User: The nanobody here covers a patch of strands, helices and loops, mixing acidic and hydrophobic side chains, on a DUF1292 domain-containing protein from Mycoplasmatota.

Target: MNKNIINLDVVDRQLTTSDGEKLYVIFDIEENGEHYLVLTDYDAIIFAKEQDQNLIEVTDEGEIDILVDLTMEFAENNFVLDKDGKSDLMKKLIGNDQGENEA

Starting binder: QVQLQESGGGLVQPGGSLRLSCAASGFTLRKRAMNWVRQAPEKGLEWVSAILARLGNPYYKDSVKGRFTVSRDNAKNTLYLQMNSLKPEDAAQYYCAKSLQFYPYEFDYRGQGTQVTVSS

Structure prediction before any mutation:
């Protein structure tokens, strides 16, 4: 089965934080009455959950373990485009803490 | 290269205030959860406070809630800890610590620390 190609820069995936910053939904899932979102600003991945129409970051280790597994599975089955149209965004985002290389 | 440099420690009287700073380089501070930890003589490392990536939710050890405020300045890539109503038990070497990706309470780097002394 061919991988899907995903463009994050679409209105249905955009969220604006209270500070006016834009985040993009890579994917979301509902589990046990919680709505989890895996978000990015093209530089980092953020695990969040919806609470009373607000987003809070996920800090529970068990929830994080599940979201990490799902994120890895998503990356194996989907190509996500970066801002330059290259299909390696997920590989760049799932990396060590030294971040992206500029060269 | 990730580097963290704490500053702002010093000697204060009980009830006094200090503001600690942690200058970060080699990564964008907002992309990871950041923590303040402290170590008093003859004691292990004690978690004090965290601020989460991007969304910025703050968390505190119960004994410092209402007295300490963690914040960051993205333009300066700097983490802060405002410490008010200081007590002798707050005296310690304070470190900022960078979290691993995804896990806000697991650290991979910390600075050399800054000393907070509360005289009583």
């Amino acid at each position: 089965m061919n991988k899907n190609i995903i463009n994050l820069d679409v209105v249905d995936r955009q969220l604006t934080t209270s500070d006016g910053e834009k985040l993009y939904v890579i994917f979301d899932i509902e589990e046990n009455g919680e709505h989890y979102l895996v978000l990015t600003d093209y530089d980092a991945i953020i695990f969040a959950k919806e609470q009373d129409q607000n987003l809070i970051e996920v800090t529970d280790e068990g929830e994080i373990d599940i979201l990490v597994d799902l994120t890895m599975e998503f990356a194996e089955n989907n190509f996500v485009l970066d801002k330059d149209g290259k299909s390696d965004l997920m590989k760049k985002l799932i990396g060590n803490d030294q971040g992206e290389n500029e060269a | 290269q990730v580097q963290l440099q704490e500053s702002g420690g010093g000697l204060v009287q009980p009830g006094g205030s200090l503001r600690l700073s942690c200058a970060a380089s080699g990564f964008t501070l907002r992309k990871r959860a950041m923590n303040w930890v402290r170590q008093a003589p003859e004691k292990g490392l004690e978690w004090v406070s965290a601020i989460l990536a991007r969304l910025g939710n703050p968390y505190y050890k119960d004994s410092v809630k209402g007295r300490f405020t963690v914040s960051r300045d993205n333009a300066k890539n700097t983490l802060y800890l405002q410490m008010n109503s200081l007590k002798p038990e707050d005296a310690a070497q304070y470190y900022c610590a960078k979290s691993l990706q995804f896990y806000p309470y697991e650290f991979d780097y910390r600075g050399q620390g800054t000393q907070v002394t509360v005289s009583s």

How is each swap judged?

Model: Against the reference, the best design so far. All structures and binding outcomes here are computed predictions, not measurements. Numbering is sequential along each chain rather than following an antibody scheme, and every swap is in the binder.

User: What about alanine 53 to glutamate with tyrosine 103 to phenylalanine?

Model: Ala53 in CDR2 grazes target Glu57. Tyr103 in CDR3 rests against target Glu61, Ile64 and Val68 and hydrogen-bonds to Asp65. Predicted affinity is lower, with no reliable placement of the binder. The lost hydroxyl or the added negative charge could be responsible.

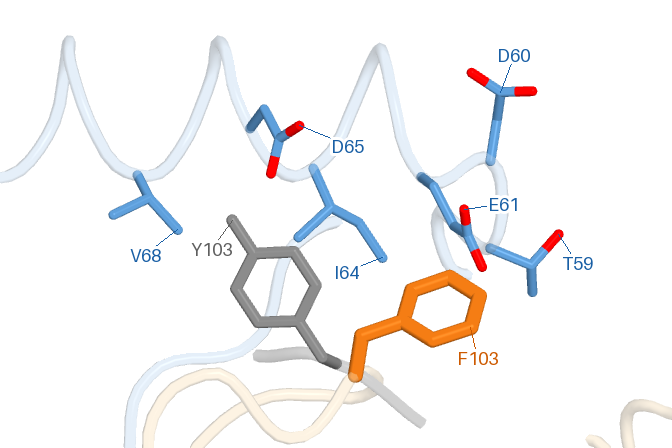
Tyrosine 103 (gray, old) to phenylalanine (orange, new), with target Glu61, Asp65 and Val68 in blue. Dashes in these pictures mark polar contacts in a single prediction; only those that persist from model to model count as bonds in the text.

User: Glycine 56 to asparagine with phenylalanine 102 to valine?

Model: Gly56 in CDR2 brushes target Glu57, while Phe102 in CDR3 nestles against target Ile45, Phe47 and Val68. The modelled interaction gets weaker, and its geometry is uncertain. Valine may be too small for that hydrophobic patch, though either swap could matter.

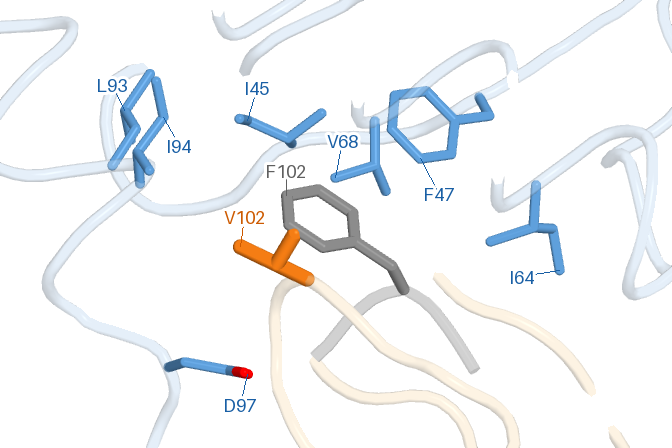
Phenylalanine 102 to valine, with target Ile45, Phe47 and Val68.

User: Leucine 52 to isoleucine with tyrosine 103 to arginine?

Model: Leu52 in CDR2 lies against target Glu57 and Thr59, and Tyr103 against the target's Asp65 helix. Predicted affinity drops. No dependable pose emerges, so contacts cannot apportion the loss.

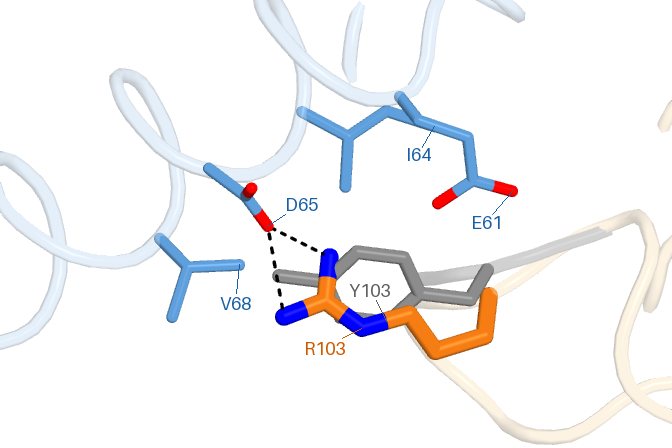
Tyrosine 103 to arginine, with target Ile64 and Asp65.

User: And leucine 100 to asparagine with tyrosine 103 to arginine?

Model: Leu100 in CDR3 only skims target Asp97, while Tyr103 holds its helix contacts. This pair weakens the modelled interaction and leaves the pose unresolved. The shared arginine is a suspect, though neither step isolates it.

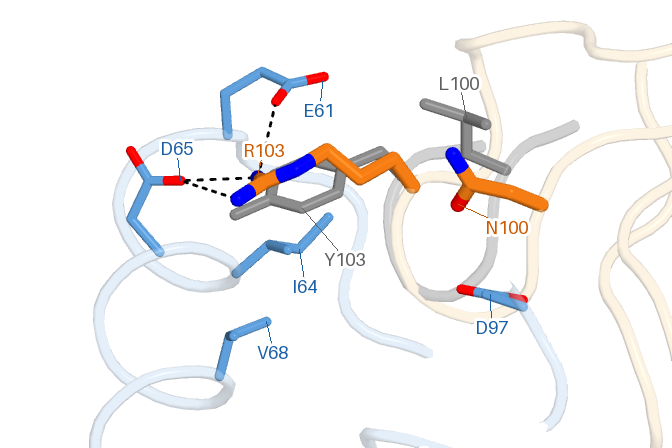
Leucine 100 to asparagine and tyrosine 103 to arginine, with target Asp65 and Asp97.

User: Glutamine 101 to glutamate?

Model: Gln101 in CDR3 hydrogen-bonds to the backbone of target Leu93 and Gly95, and through its own backbone to Asp97. Predicted affinity is lower, without a trustworthy pose. Glutamate has a similar shape but cannot donate a hydrogen bond to a backbone carbonyl, which probably matters here.

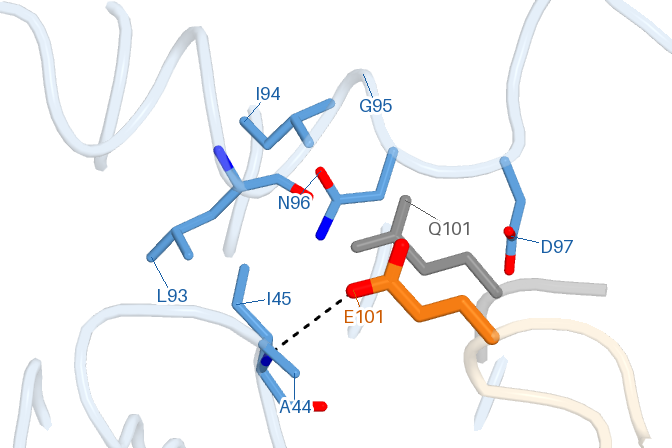
Glutamine 101 to glutamate, with target Leu93, Gly95 and Asp97.

User: Arginine 32 to asparagine with leucine 52 to lysine?

Model: Arg32 in CDR1 forms a salt bridge with target Asp97, and Leu52 meets target Glu57 and Thr59. The modelled interaction weakens, with no clear arrangement. Losing the bridge or charging a packing position might explain it.

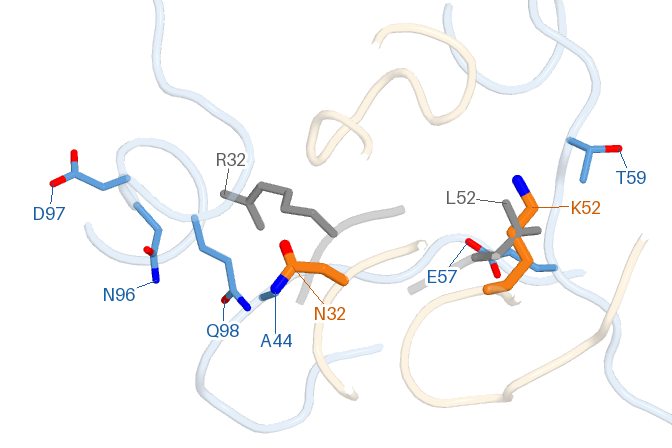
Arginine 32 to asparagine and leucine 52 to lysine, with target Glu57, Thr59 and Asp97.

User: Leucine 52 to methionine with asparagine 57 to aspartate?

Model: Leu52 has those same partners, and Asn57 in CDR2 lightly touches target Glu57. Predicted affinity is higher, so this becomes the reference. Met52 keeps both contacts, while Asp57 has no steady partner. Binder Arg54 gains a backbone hydrogen bond to target Glu57, although the salt bridges to target Asp97 disappear. Flexible methionine may help CDR2 settle, but neither swap can be credited alone.

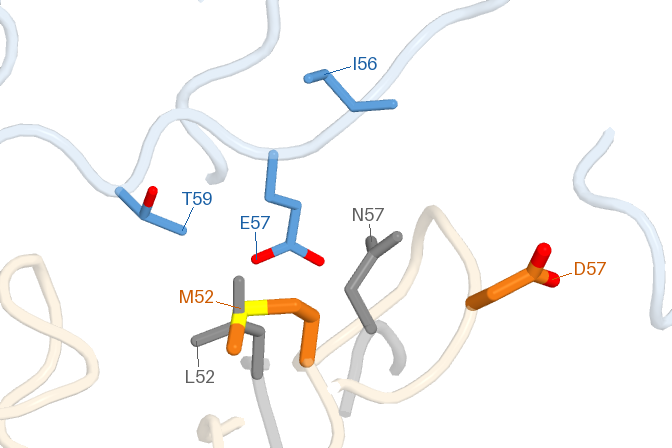
Leucine 52 to methionine and asparagine 57 to aspartate, with target Glu57 and Thr59.

User: Phenylalanine 102 to leucine?

Model: The ring sits against target Ile45, Phe47 and Val68. The modelled interaction gets weaker. The pose shifts, and Leu102 trades target Phe47 for Ile94, suggesting that a smaller, nonaromatic side chain fits this patch less well.

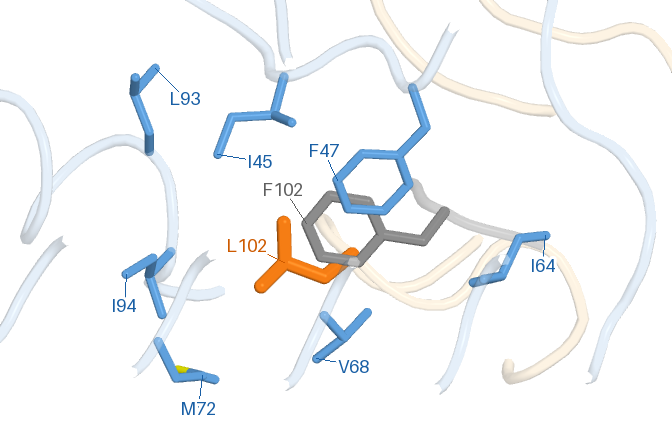
Phenylalanine 102 to leucine, with target Ile45, Phe47, Val68 and Ile94.

User: Tyrosine 103 to isoleucine?

Model: In this reference, Tyr103 contacts target Glu61 and Ile64 and hydrogen-bonds to Asp65. Predicted affinity is far lower, with no credible pose. Isoleucine stays hydrophobic, so the missing reach and hydroxyl probably count.

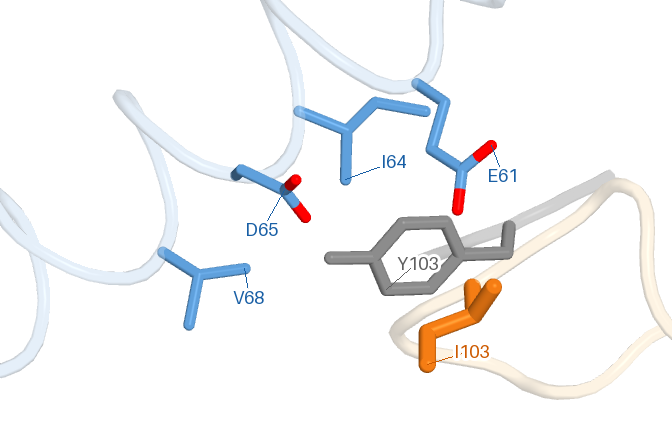
Tyrosine 103 to isoleucine, overlaid on the earlier design's pose, with target Ile64 and Asp65.

User: Glutamine 101 to tryptophan?

Model: Gln101 now bonds to the backbone of target Leu93 and Asp97. The modelled interaction becomes much weaker, and placement is uncertain. The bulky ring probably cannot fit where the slender amide does.

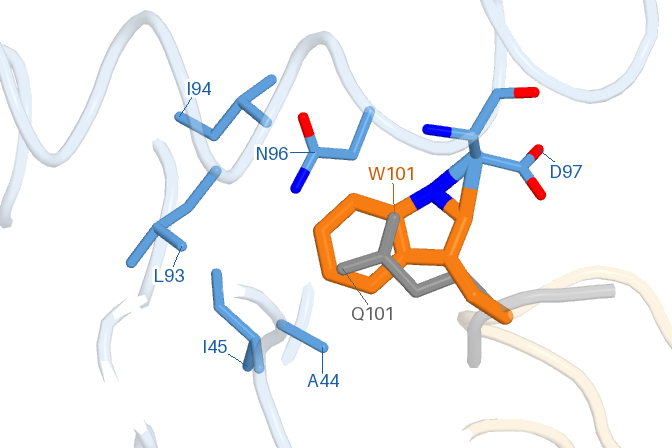
Glutamine 101 to tryptophan, with target Leu93 and Asp97.

User: Tyrosine 103 to arginine by itself?

Model: Tyr103 engages target Glu61, Ile64 and Asp65. Predicted affinity falls sharply, leaving no reliable pose. Even beside acidic residues, a positive charge apparently cannot replace the ring and hydroxyl.

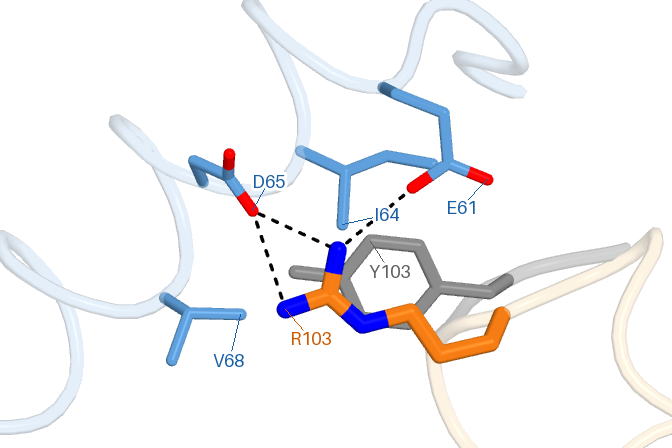
Tyrosine 103 to arginine, with target Glu61, Ile64 and Asp65.

User: Glycine 26 to aspartate?

Model: Gly26 in CDR1 grazes target Glu100 and Glu102. The modelled interaction gets stronger, and the swap joins the reference. Asp26 only brushes target Gly99 and Glu100. Binder Arg32 and Lys98 regain salt bridges to target Asp97, while binder Gln101 loses contacts there. The local contacts do not explain the gain, which may be indirect.

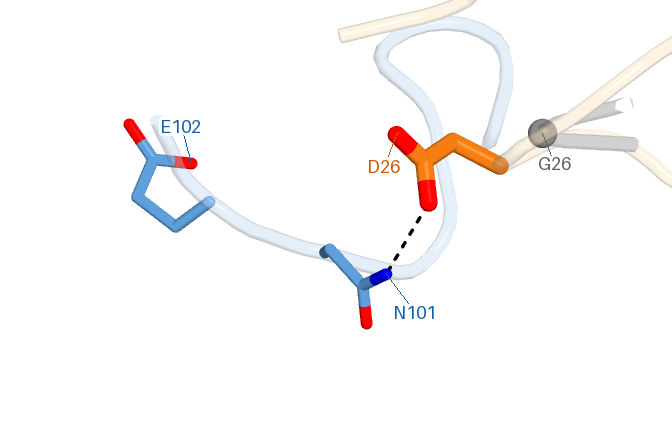
Glycine 26 to aspartate, with target Asn101 and Glu102.

User: Leucine 55 to isoleucine with tyrosine 59 to glycine?

Model: In CDR2, Leu55 presses against target Leu23, Ile56 and Glu57, and Tyr59 skims target Thr59. Predicted affinity is much lower. Ile55 meets target Ala48, Leu55, Ile56 and Glu57, but the backbone bonds from binder positions 54 and 55 to Glu57 vanish, and Met52 leaves target Thr59. Either swap might distort the loop.

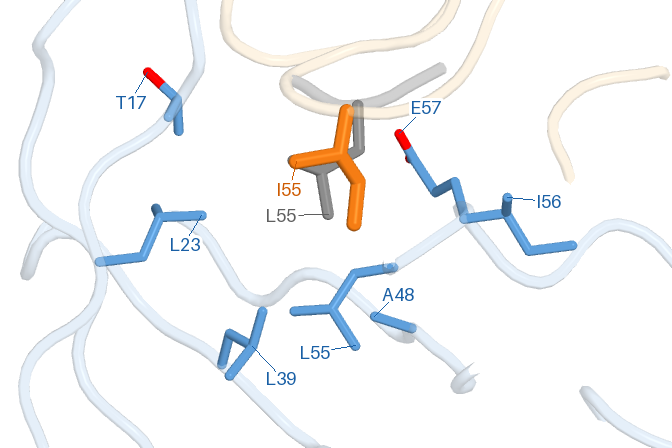
Leucine 55 to isoleucine, with target Leu23, Ala48, Ile56 and Glu57.

User: Methionine 52 to glycine?

Model: Met52 lies across target Glu57 and Thr59. The modelled interaction weakens greatly, with no settled pose. Removing the side chain probably leaves a gap and loosens CDR2.

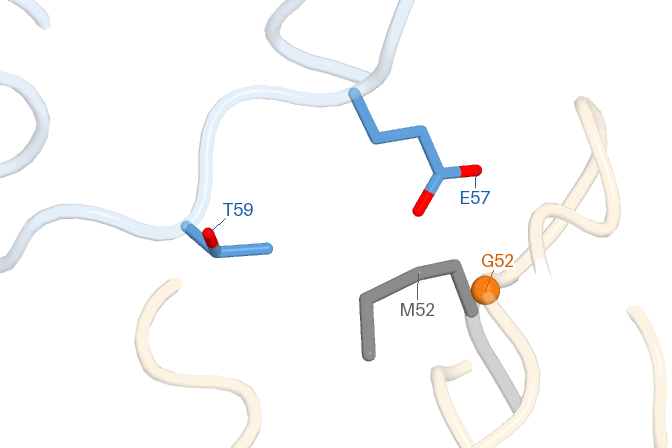
Methionine 52 to glycine, with target Glu57 and Thr59.

User: Arginine 54 to leucine?

Model: Arg54 in CDR2 forms salt bridges with target Glu21 and Asp41, touches Ile46 and bonds through its backbone to Glu57. Predicted affinity rises, making this the reference. Leu54 keeps the backbone bond and fits against target Asp41, Ala44 and Ile46, while binder Leu55 also reaches Ile46. Hydrophobic packing seems worth more here than salt bridges, which must compete with water.

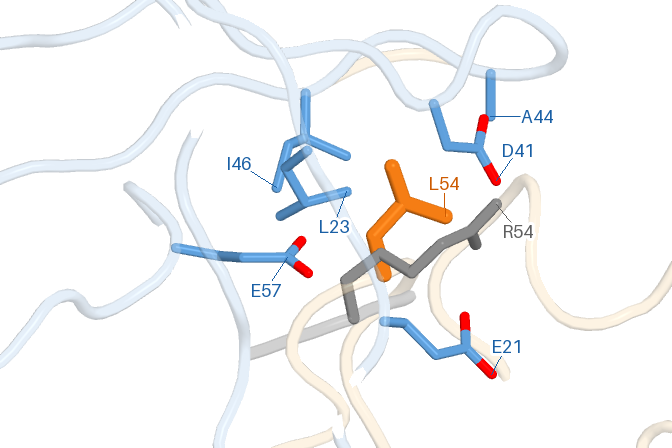
Arginine 54 to leucine, with target Asp41, Ala44 and Ile46.

User: Glutamine 101 to phenylalanine?

Model: Gln101 retains its bond to the backbone of target Leu93. The modelled interaction is far weaker, and its geometry unresolved. As with glutamate and tryptophan, losing the amide is a plausible cause.

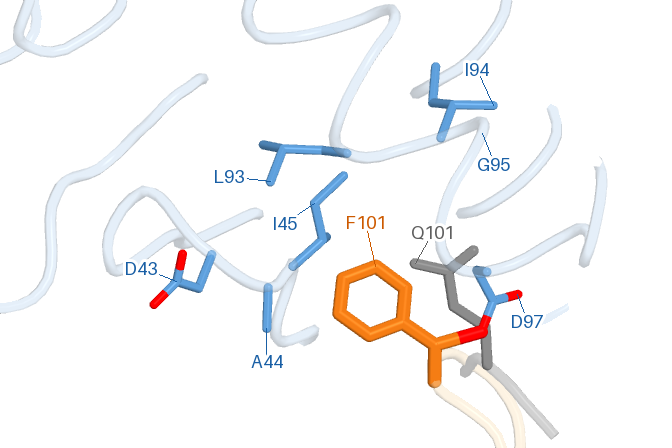
Glutamine 101 to phenylalanine, with target Leu93 and Ile94.

User: Arginine 30 to isoleucine?

Model: Arg30 in CDR1 makes salt bridges to target Glu21 and Asp41. Predicted affinity drops steeply. Ile30 merely rests on Glu21, and binder Leu54 loses its hold on target Ala44 and Glu57. Binder Lys31 picks up Asp41, but this acidic pair seems to need the charge at position 30.

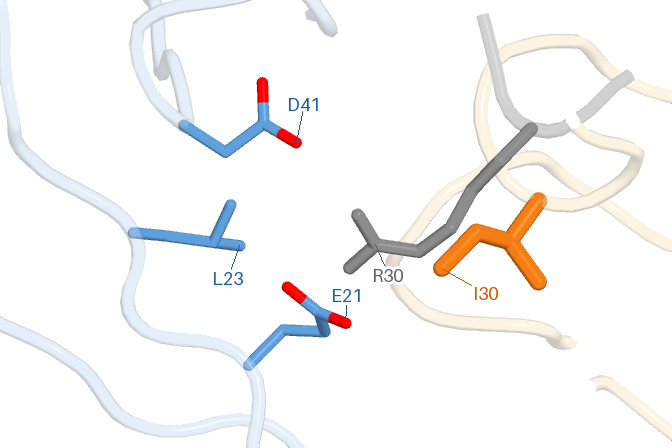
Arginine 30 to isoleucine, with target Glu21 and Asp41.

User: Phenylalanine 102 to leucine on this reference?

Model: Phe102 still covers target Ile45, Phe47 and Val68. The modelled interaction gets much weaker, this time without a dependable pose. That again suggests the patch prefers a broad aromatic ring.

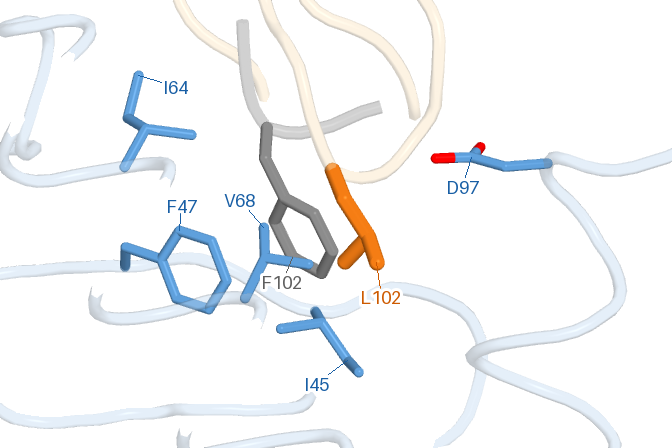
Phenylalanine 102 to leucine, with target Ile45, Phe47 and Val68.

User: Threonine 28 to isoleucine?

Model: Thr28 in CDR1 has no lasting target contact. Predicted affinity is essentially unchanged, and the reference stays. Ile28 finds no partner either, probably explaining the indifference.

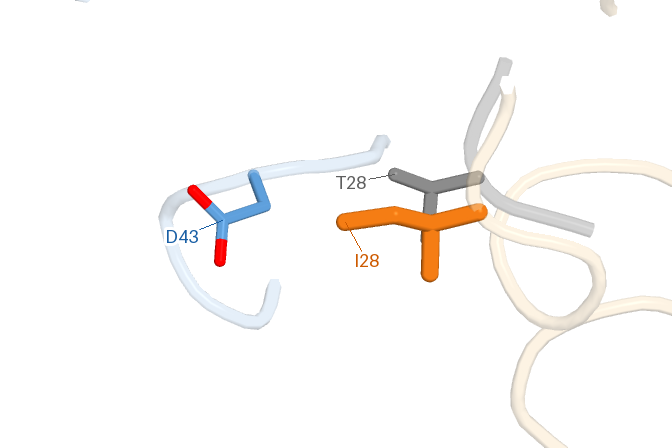
Threonine 28 to isoleucine, with target Asp43.

User: Which design comes out best overall?

Model: The one carrying glycine 26 to aspartate, leucine 52 to methionine, arginine 54 to leucine and asparagine 57 to aspartate. Its predicted affinity is far higher than the start's, and its interface is modelled with confidence.

Best binder: QVQLQESGGGLVQPGGSLRLSCAASDFTLRKRAMNWVRQAPEKGLEWVSAIMALLGDPYYKDSVKGRFTVSRDNAKNTLYLQMNSLKPEDAAQYYCAKSLQFYPYEFDYRGQGTQVTVSS

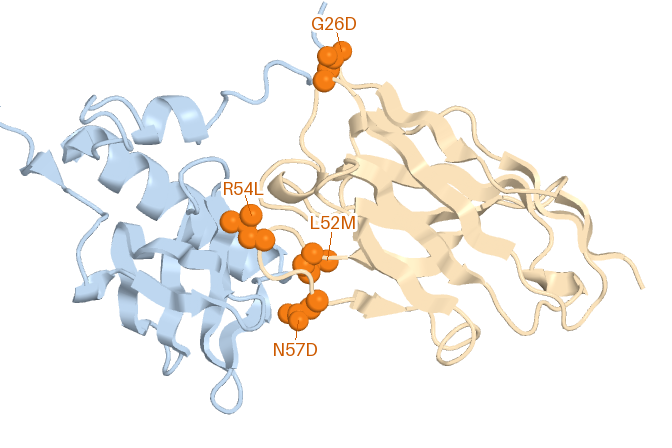
The final complex, target pale blue and binder pale orange, with side chains that differ from the start as orange spheres.

User: So what does this target want from a binder?

Model: In CDR3, the predictions favor Gln101's amide at the backbone of target Leu93, Phe102's ring on target Ile45, Phe47 and Val68, and Tyr103's ring and hydroxyl at the target's Asp65 helix.

In CDR2, they favor hydrophobic Met52, Leu54 and Leu55 around target Ile46, Glu57 and Thr59, with backbone hydrogen bonds to Glu57. In CDR1, they favor positive Arg30 facing target Glu21 and Asp41, and Asp26 for less obvious reasons.

They argue against shrinking binder positions 52 or 102, replacing Gln101 or Tyr103, or neutralizing Arg30. Nor does this acidic surface reward positive charge everywhere: in the models, arginine loses to leucine at position 54 and to tyrosine at 103.